The target was a GIY-YIG nuclease family protein from the Terrabacteria group.

Target sequence: MLDLPRQPGTYVLFVRLDNPCAISVGRRGTAALEPGLYAYTGSALGPGGLAARIDRHLRRNKRPHWHIDGLTTAAPVTALWWHEGPHRLECQWAAALGAGPGTVVPVPRFGASDCRCPAHLFRVAPSALPHLWDVVGRPAWLDLLYT

Starting binder sequence: MKVLSYVAKGDDVAAAFEYKGLEFVFLYRNGKVNPFLFPETKEEREEAKKYLKEAIKLFEEFVKEVLQ

A model of the two together, with the target as the first chain:
């Protein structure tokens, strides 16, 4: 069990795809994802906060509920960034990540149904991560592969 | 070691760099150095594990220089 707060917060999930995969994007069909490092921004404003929401994303054996579940079922979450706080920063983080060098939007509007952001899912170059971390306010982080 | 990019603000440092032909990304905060992500391919990640201790030491020296 990860030592995350049971408080509200904003997070980024990192998933590394080693092989191409297809994910469902609802009634629009499927989208093809290339191998690479992916960052997905989300919010944990409900009961159980960051701990509960992120634990659900890490579960292997789950009924799909969000489109991101297709990706996290295809490959494990390998790292996360998070910030504890009651204010929803998800769209601000998505805008900052999308404007950074070394990011690509693979699926327009993914995860952005409740806002005007181009997307909340990005493929990111690892060499851009220091800058991306800075532009979202240098949040807390956890590496799930090497801890 | 070739530094590809970095951020140093307050006591926080993050850097991406190449060492032994492999790309490393590290974060420093509160006296701790933690690997964040290794090279993109599975084969490169396994190779990078062989050099992890050396890469951490090189990153720690870099941190001292930029926070000085």
């Amino acid at each position: 069990m990860l030592d995350l707060p049971r408080q509200p917060g904003t997070y980024v999930l990192f998933v590394r795809l080693d092989n191409p995969c297809a994910i469902s994007v609802g009634r629009r069909g499927t989208a093809a994802l290339e191998p690479g490092l992916y960052a997905y921004t989300g919010s944990a404003l409900g009961p159980g906060g960051l701990a509960a929401r992120i634990d659900r994303h890490l579960r292997r054996n789950k009924r799909p509920h969000w489109h991101i579940d297709g990706l996290t079922t295809a490959a494990p979450v390998t790292a996360l960034w998070w910030h504890e706080g009651p204010h929803r920063l998800e769209c601000q983080w998505a805008a900052a990540l999308g404007a950074g060098p070394g990011t690509v939007v693979p699926v327009p509007r993914f995860g952005a149904s409740d806002c005007r952001c181009p997307a909340h899912l990005f493929r990111v170059a690892p060499s851009a991560l220091p800058h991306l971390w800075d532009v979202v306010g240098r949040p807390a982080w956890l590496d799930l592969l090497y801890t | 070691m070739k530094v590809l990019s970095y951020v140093a603000k307050g006591d926080d440092v993050a850097a991406a760099f190449e060492y032994k032909g492999l790309e490393f990304v590290f974060l420093y905060r509160n006296g701790k150095v933690n690997p964040f992500l290794f090279p993109e391919t599975k084969e490169e990640r396994e190779e990078a594990k062989k050099y992890l201790k050396e890469a951490i030491k090189l990153f720690e020296e870099f941190v001292k220089e930029v926070l000085q």

All structures and effects on binding described here were computed from models of the complex, not measured.

Trial 1 made Ile56Glu in the binder's helix, where the isoleucine had no lasting contact with the target. Predicted affinity was essentially unchanged, and the starting design remained the incumbent, the best design so far. The glutamate also stayed clear of the target, which probably explains why the new charge mattered little.

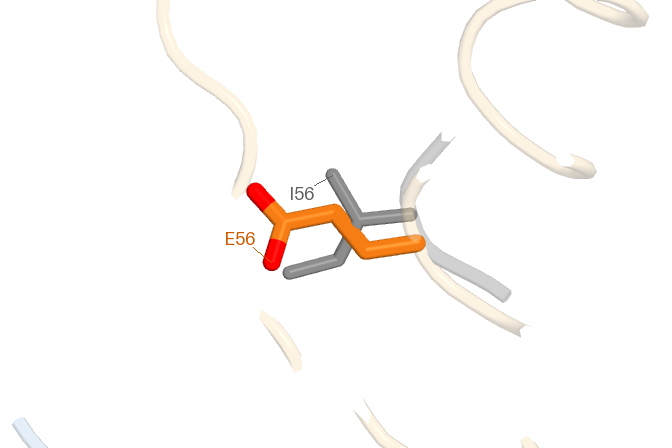
Ile56Glu, with the old side chain gray and the new one orange; target residues, blue in the close-ups, are too distant to appear here. Only one of the repeated predictions is pictured each time, with dashes for its possible hydrogen bonds; the discussion ignores those that don't recur across predictions.

Trial 2 introduced Leu37Glu at a binder loop residue that lay against the target's Leu37 and Leu129. The calculation had no preference between the two designs. The glutamate still touched target Leu37 and formed a salt bridge with target Arg16, perhaps offsetting the hydrophobic contact lost with Leu129.

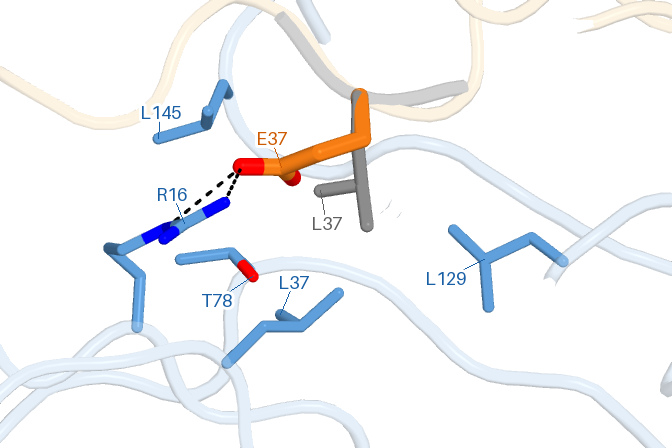
Leu37Glu among target Arg16, Leu37 and Leu129.

Trial 3 combined Lys9Arg/Val13Ala/Ala16Ser on the first two strands. Lys9 had formed a salt bridge with target Asp134 beside Arg138, Val13 had grazed target Trp133, and Ala16 had rested on target Ser127 and Pro130. Predicted binding held steady. Each replacement reproduced the old contacts, as seems reasonable for substitutions that preserved a charge, trimmed a marginal side chain and kept a small one small.

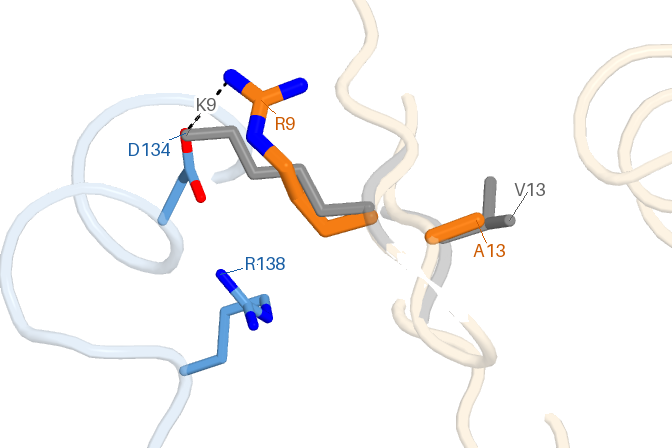
Lys9Arg and Val13Ala, with target Asp134 and Arg138.

In trial 4, Val7Leu enlarged a first-strand residue that touched target Pro130 and Asp134. The variant was neither favored nor disfavored by the calculation. Leucine additionally reached target Trp133, while binder Glu23 lost its packing against target Ser127. The site apparently had room for the extra carbon without rewarding it.

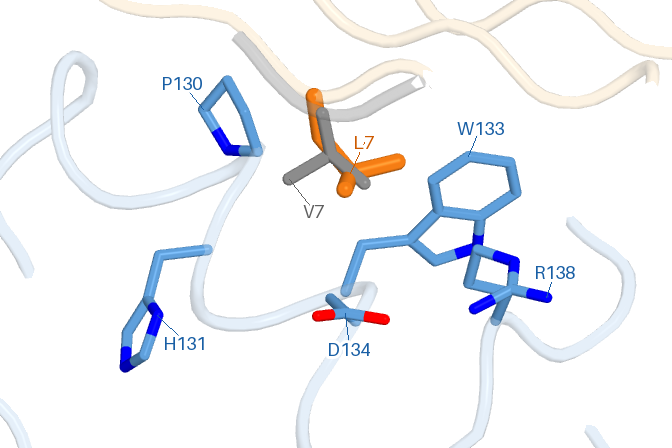
Val7Leu near target Pro130, Trp133 and Asp134.

Trial 5 tested Leu4Ala, shortening a first-strand side chain that only brushed target Ser127. Expected binding stayed about the same. Alanine made no persistent contact, suggesting that the leucine had contributed little.

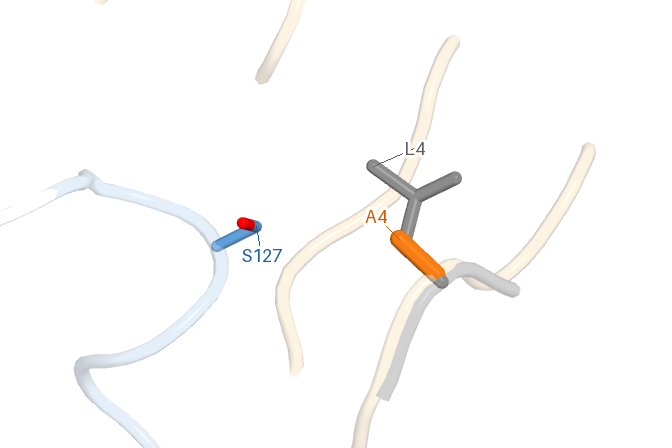
Leu4Ala beside target Ser127.

Trial 6 brought Asp12Tyr/Ala14Val/Leu27Val to the second and third strands. All three original residues touched target Trp133; Asp12 also formed a salt bridge with target Arg138, Ala14 met target Pro130, and Leu27 met target Trp141. The result was a far poorer predicted binder. Tyr12 lost the salt bridge, Val14 extended to Trp141, and Val27 no longer reached Trp133. Binder Val25 also came away from target Leu129. Redistributing bulk around the tryptophans may have spoiled the sheet's fit, though no single substitution could be blamed.

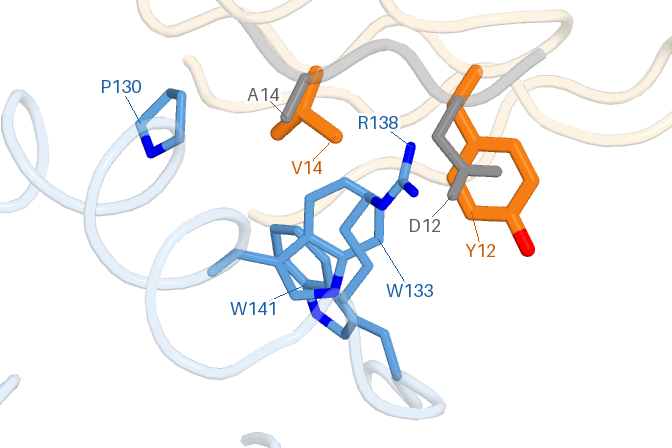
Ala14Val and Asp12Tyr, with target Pro130, Trp133, Arg138 and Trp141.

Trial 7 applied Lys9Ala/Arg29Glu/Phe38Leu. Lys9 had paired with target Asp134, and Phe38 in the loop had leaned on target Tyr146. Arg29, on the third strand, had touched target Trp133 and hydrogen-bonded to the target backbone at Arg138 and Pro139. Together the substitutions were predicted to impair binding. Ala9 lost the salt bridge and Glu29 had no stable contact, while Leu38 met target Leu37 and Leu129 and bonded through its backbone to target Arg16. Glutamate cannot donate hydrogen bonds to backbone carbonyls as arginine can, so lost polar contacts were a plausible cause.

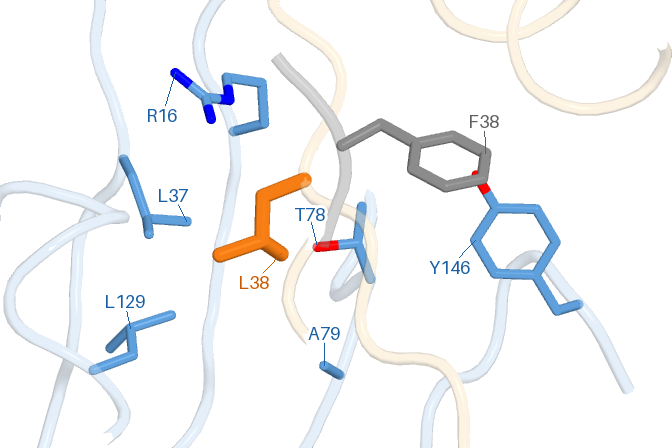
Phe38Leu amid target Arg16, Leu37, Leu129 and Tyr146.

Trial 8 made Ala15Ser at a second-strand position that scarcely reached target Pro130. Predicted affinity hardly moved. Serine remained just as peripheral, so its hydroxyl probably had little to engage.

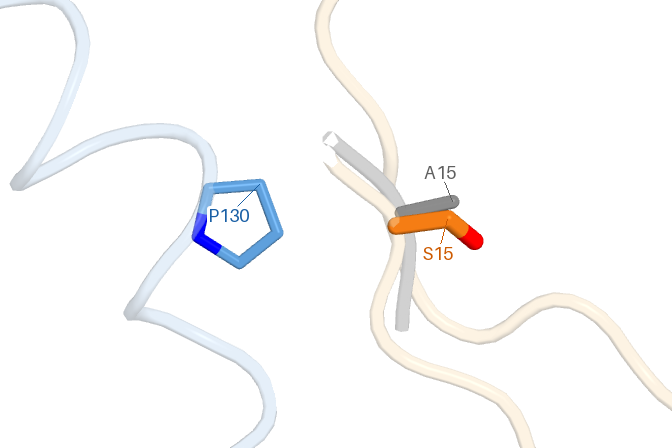
Ala15Ser near target Pro130.

Trial 9 grouped Tyr6Phe/Ala15Ile/Arg45Lys. The two strand residues had skimmed target Pro130, while Arg45 in the helix had formed a salt bridge with target Asp18 close to target Arg16. This was a comparable predicted binder, leaving the starting design as the incumbent. Phe6 and Ile15 stayed marginal, and Lys45 made no lasting contact. Losing an attraction and a repulsion together may have had little net effect.

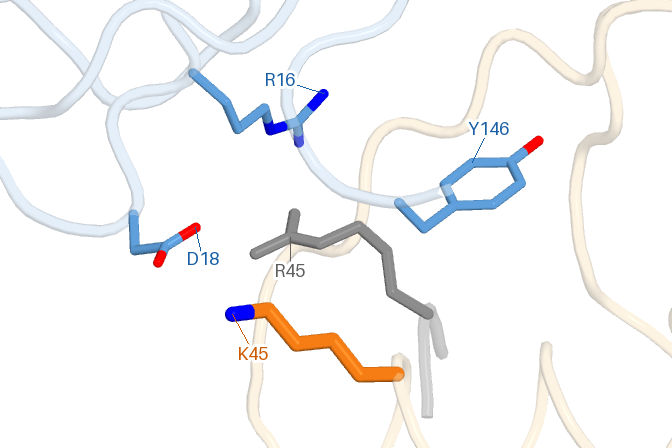
Arg45Lys, with target Arg16, Asp18 and Tyr146.

Trial 10 introduced Asn34Gln/Phe38Thr/Leu58Ala. Asn34 on the fourth strand had touched target Trp141, Phe38 had touched target Tyr146, and Leu58 in the helix had no regular partner on the target. The calculation favored the variant, which became the incumbent with all three substitutions carried forward. Gln34 stayed on Trp141 and Ala58 remained out of contact. Thr38 now met target Pro126 and made a backbone hydrogen bond to target Arg16. A smaller residue may have let the loop settle better, but Leu38 had made that same bond in a disfavored combination, and the contribution of Thr38 was not isolated.

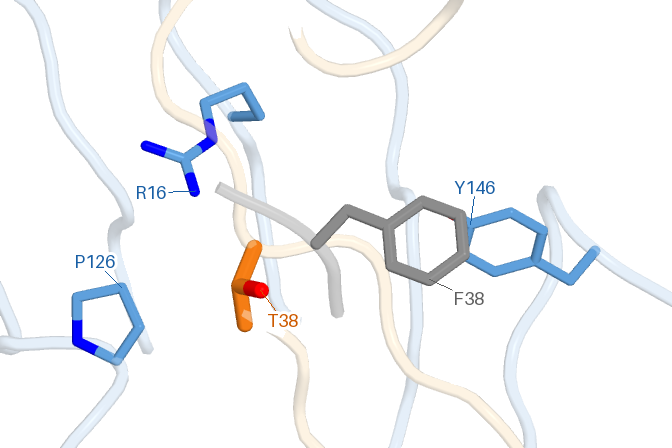
Phe38Thr, with target Arg16, Pro126 and Tyr146.

Trial 11 added Leu4Glu/Ala14Ile/Phe36Ala to the new incumbent. Here Leu4 rested on target Ser127 and Ala14 on target Pro130 and Trp133, while Phe36 in the loop nestled among target Phe14, Leu37, Ala79, Leu129 and Trp141. Predicted affinity was much lower. Ala36 retained only Trp141, Ile14 gained contact with that tryptophan, and Glu4 merely grazed Ser127. Emptying a hydrophobic pocket was a likely cost, although crowding at binder position 14 could also have contributed.

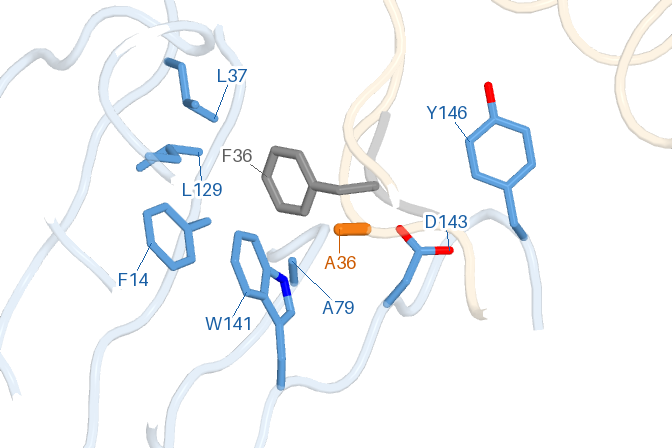
Phe36Ala among target Phe14, Leu37, Ala79, Leu129 and Trp141.

Trial 12 altered three strands with Ser5His/Ala14Tyr/Val25Glu. Ser5 had hydrogen-bonded to the backbone of target Ser127, Ala14 had sat against target Pro130 and Trp133, and Val25 against target Leu129 and Trp141. The variant was strongly disfavored by the calculation. It could not be placed reliably on the target, so its contacts were unknown. A large ring replacing a methyl group, or a charge facing hydrophobic residues, could plausibly have disrupted the interface.

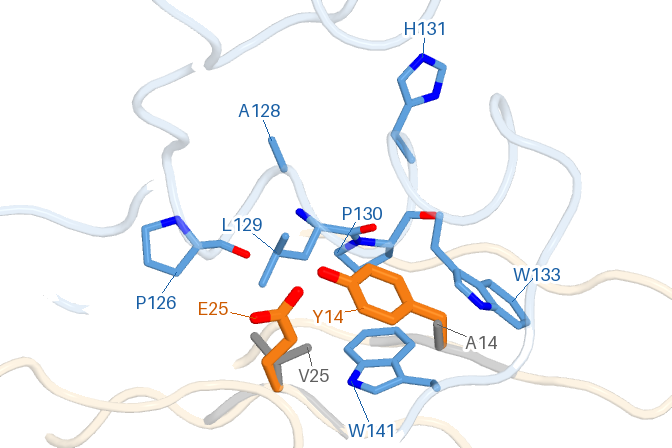
Ala14Tyr and Val25Glu, with the variant overlaid on the earlier design's pose near target Leu129, Pro130, Trp133 and Trp141.

In trial 13, Tyr6Ile replaced a first-strand ring in glancing contact with target Pro130. No appreciable change in binding was predicted. Isoleucine made no steady contact, which, with the earlier phenylalanine variant, suggested that this position mattered little to the interface.

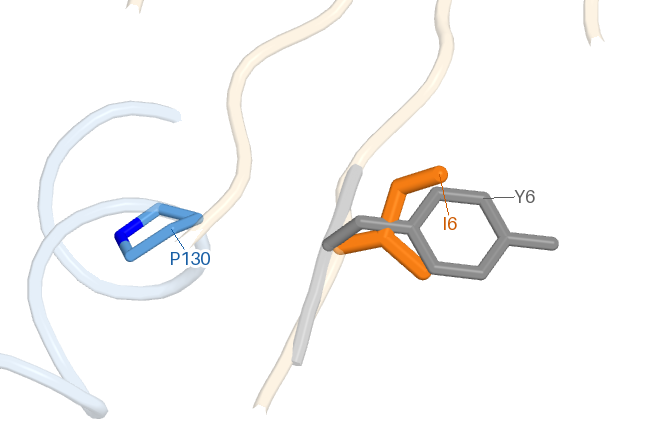
Tyr6Ile near target Pro130.

Trial 14 combined Val7Ile/Val25Gln/Phe36Ile. Val7 had touched target Pro130, His131 and Asp134, Val25 had met target Leu129 and Trp141, and Phe36 had occupied its hydrophobic pocket. A much weaker binder was expected from this set. Ile7 kept its partners, but Gln25 traded its packing for a hydrogen bond to the backbone of target Pro126, and Ile36 reached only Trp141. With binder Ala14 unchanged, this pointed to lost hydrophobic packing at position 25, position 36 or both.

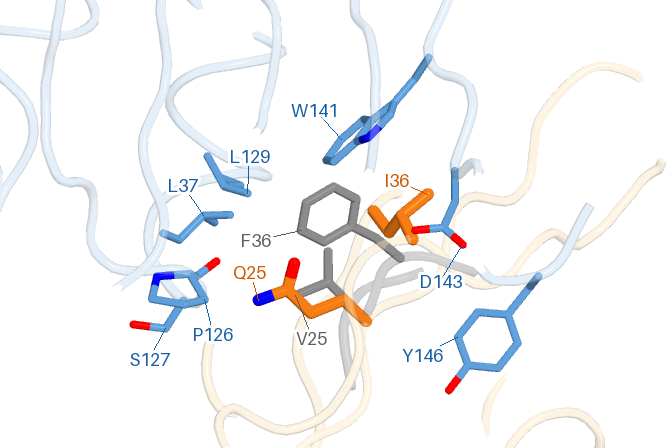
Phe36Ile and Val25Gln, with target Leu37, Pro126, Leu129 and Trp141.

Trial 15 tested Ala14Leu/Ala16Met/Phe36Val. Both alanines had lain against target Pro130, with Ala14 also on Trp133 and Ala16 on Ser127, while Phe36 had reached toward target Phe14 and Ala79. The combination was predicted to impair binding severely. Leu14 and Met16 kept the old contacts and Leu14 added target Trp141, which was the sole partner left to Val36. Binder Ser5 and Glu23 both lost their hydrogen bonds to the Ser127 backbone. Bulkier residues may have propped the sheet away while valine left the pocket underfilled.

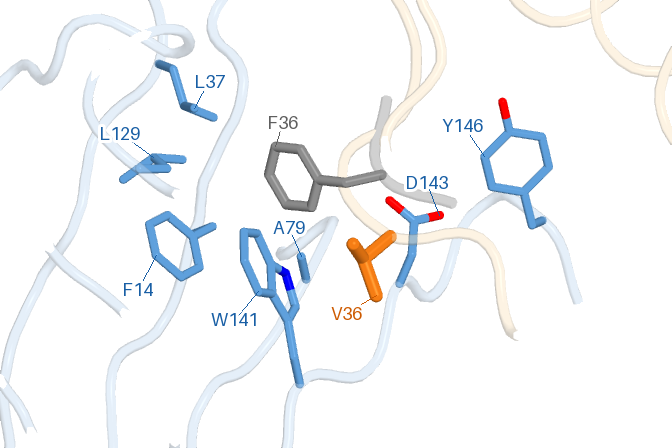
Phe36Val among target Phe14, Leu37, Ala79, Leu129 and Trp141.

Trial 16 made Arg29Lys, where arginine had lain against target Trp133 and Arg138 and bonded to the backbone of Arg138 and Pro139. Predicted affinity was similar, and the incumbent stood. Lysine kept the Trp133 contact and the bond to Arg138, and also touched target Trp141. Unlike the earlier glutamate, it still offered a hydrogen-bond donor on a long side chain, which apparently sufficed.

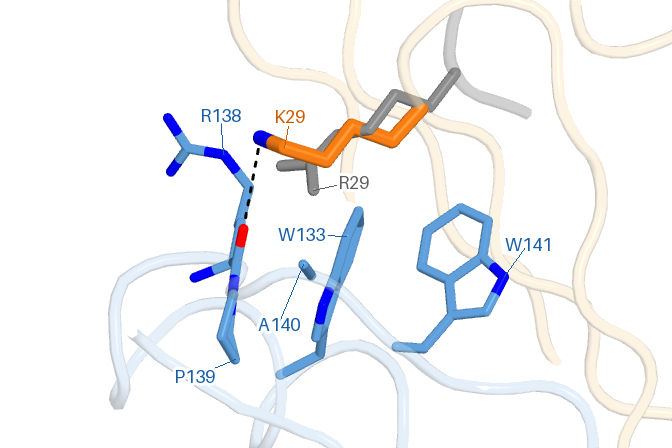
Arg29Lys beside target Trp133, Arg138, Pro139 and Trp141.

Trial 17 placed Glu40Leu in the loop, where glutamate had only brushed target Arg16 and Asp18. The variant was a better predicted binder and became the incumbent. Leucine itself hardly touched Arg16, so its own contacts did not explain the gain. Binder Thr38, however, left target Arg16 and Pro126 to pack against target Phe14 and hydrogen-bond to the side chain and backbone of target Thr78. Binder Arg45 also no longer sat close to the like charge of Arg16. The benefit was probably indirect, arising from a rearranged loop.

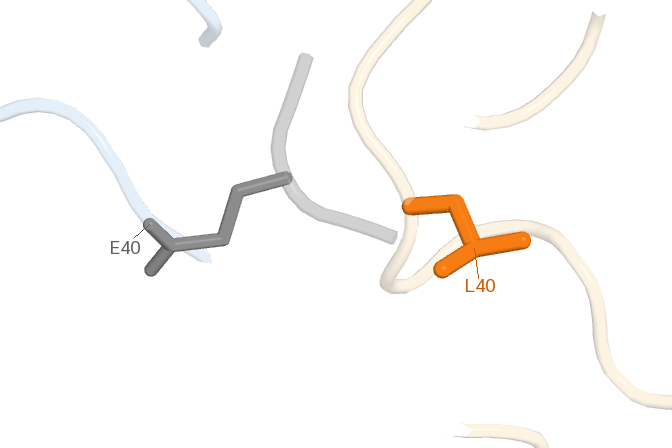
Glu40Leu, with the old binder overlaid on the new pose and no target residue near enough to be drawn.

The best design overall therefore carried Asn34Gln/Phe38Thr/Glu40Leu/Leu58Ala. Its predicted affinity was far higher than that of the starting design, and its interface was modelled with confidence.

Final binder sequence: MKVLSYVAKGDDVAAAFEYKGLEFVFLYRNGKVQPFLTPLTKEEREEAKKYLKEAIKAFEEFVKEVLQ

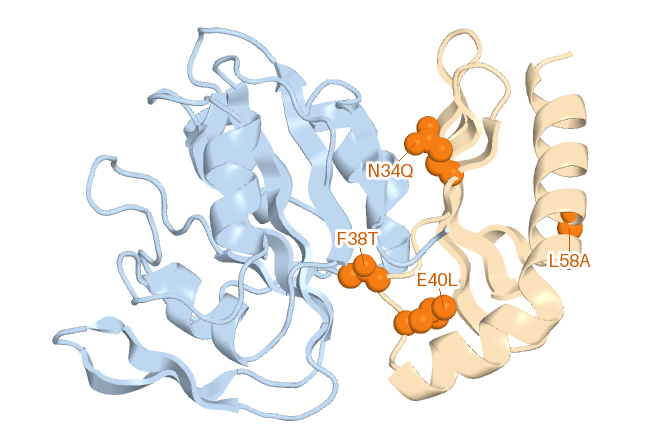
The final complex, with the target pale blue, the binder pale orange and the side chains that differ from the start as orange spheres.

The predictions favored a binder whose sheet lay close against the target's helical stretch from Pro126 to Asp134 and against Trp141. On the binder, that meant small residues at positions 14 and 16 and aliphatic ones at 7, 25 and 27, with Phe36 reaching into the pocket formed by target Phe14, Ala79, Leu129 and Trp141. Polar contacts surrounded this core: binder Ser5 and Glu23 bonded to the target backbone at Ser127, lysine or arginine at 9 paired with target Asp134, and either residue at 29 bonded to the target backbone at Arg138. The preferred loop carried Leu40 and a small, hydrogen-bonding Thr38, which in the final model engaged target Thr78 and Asp143. Binder positions 4, 6, 15 and 56 showed room for variation.

The calculation disfavored every combination that enlarged binder Ala14, made Val25 polar or replaced Phe36 with a smaller aliphatic residue, as well as the one that removed the positive side chains at 9 and 29. These were the changes to avoid, with the caution that each was tested only alongside other substitutions.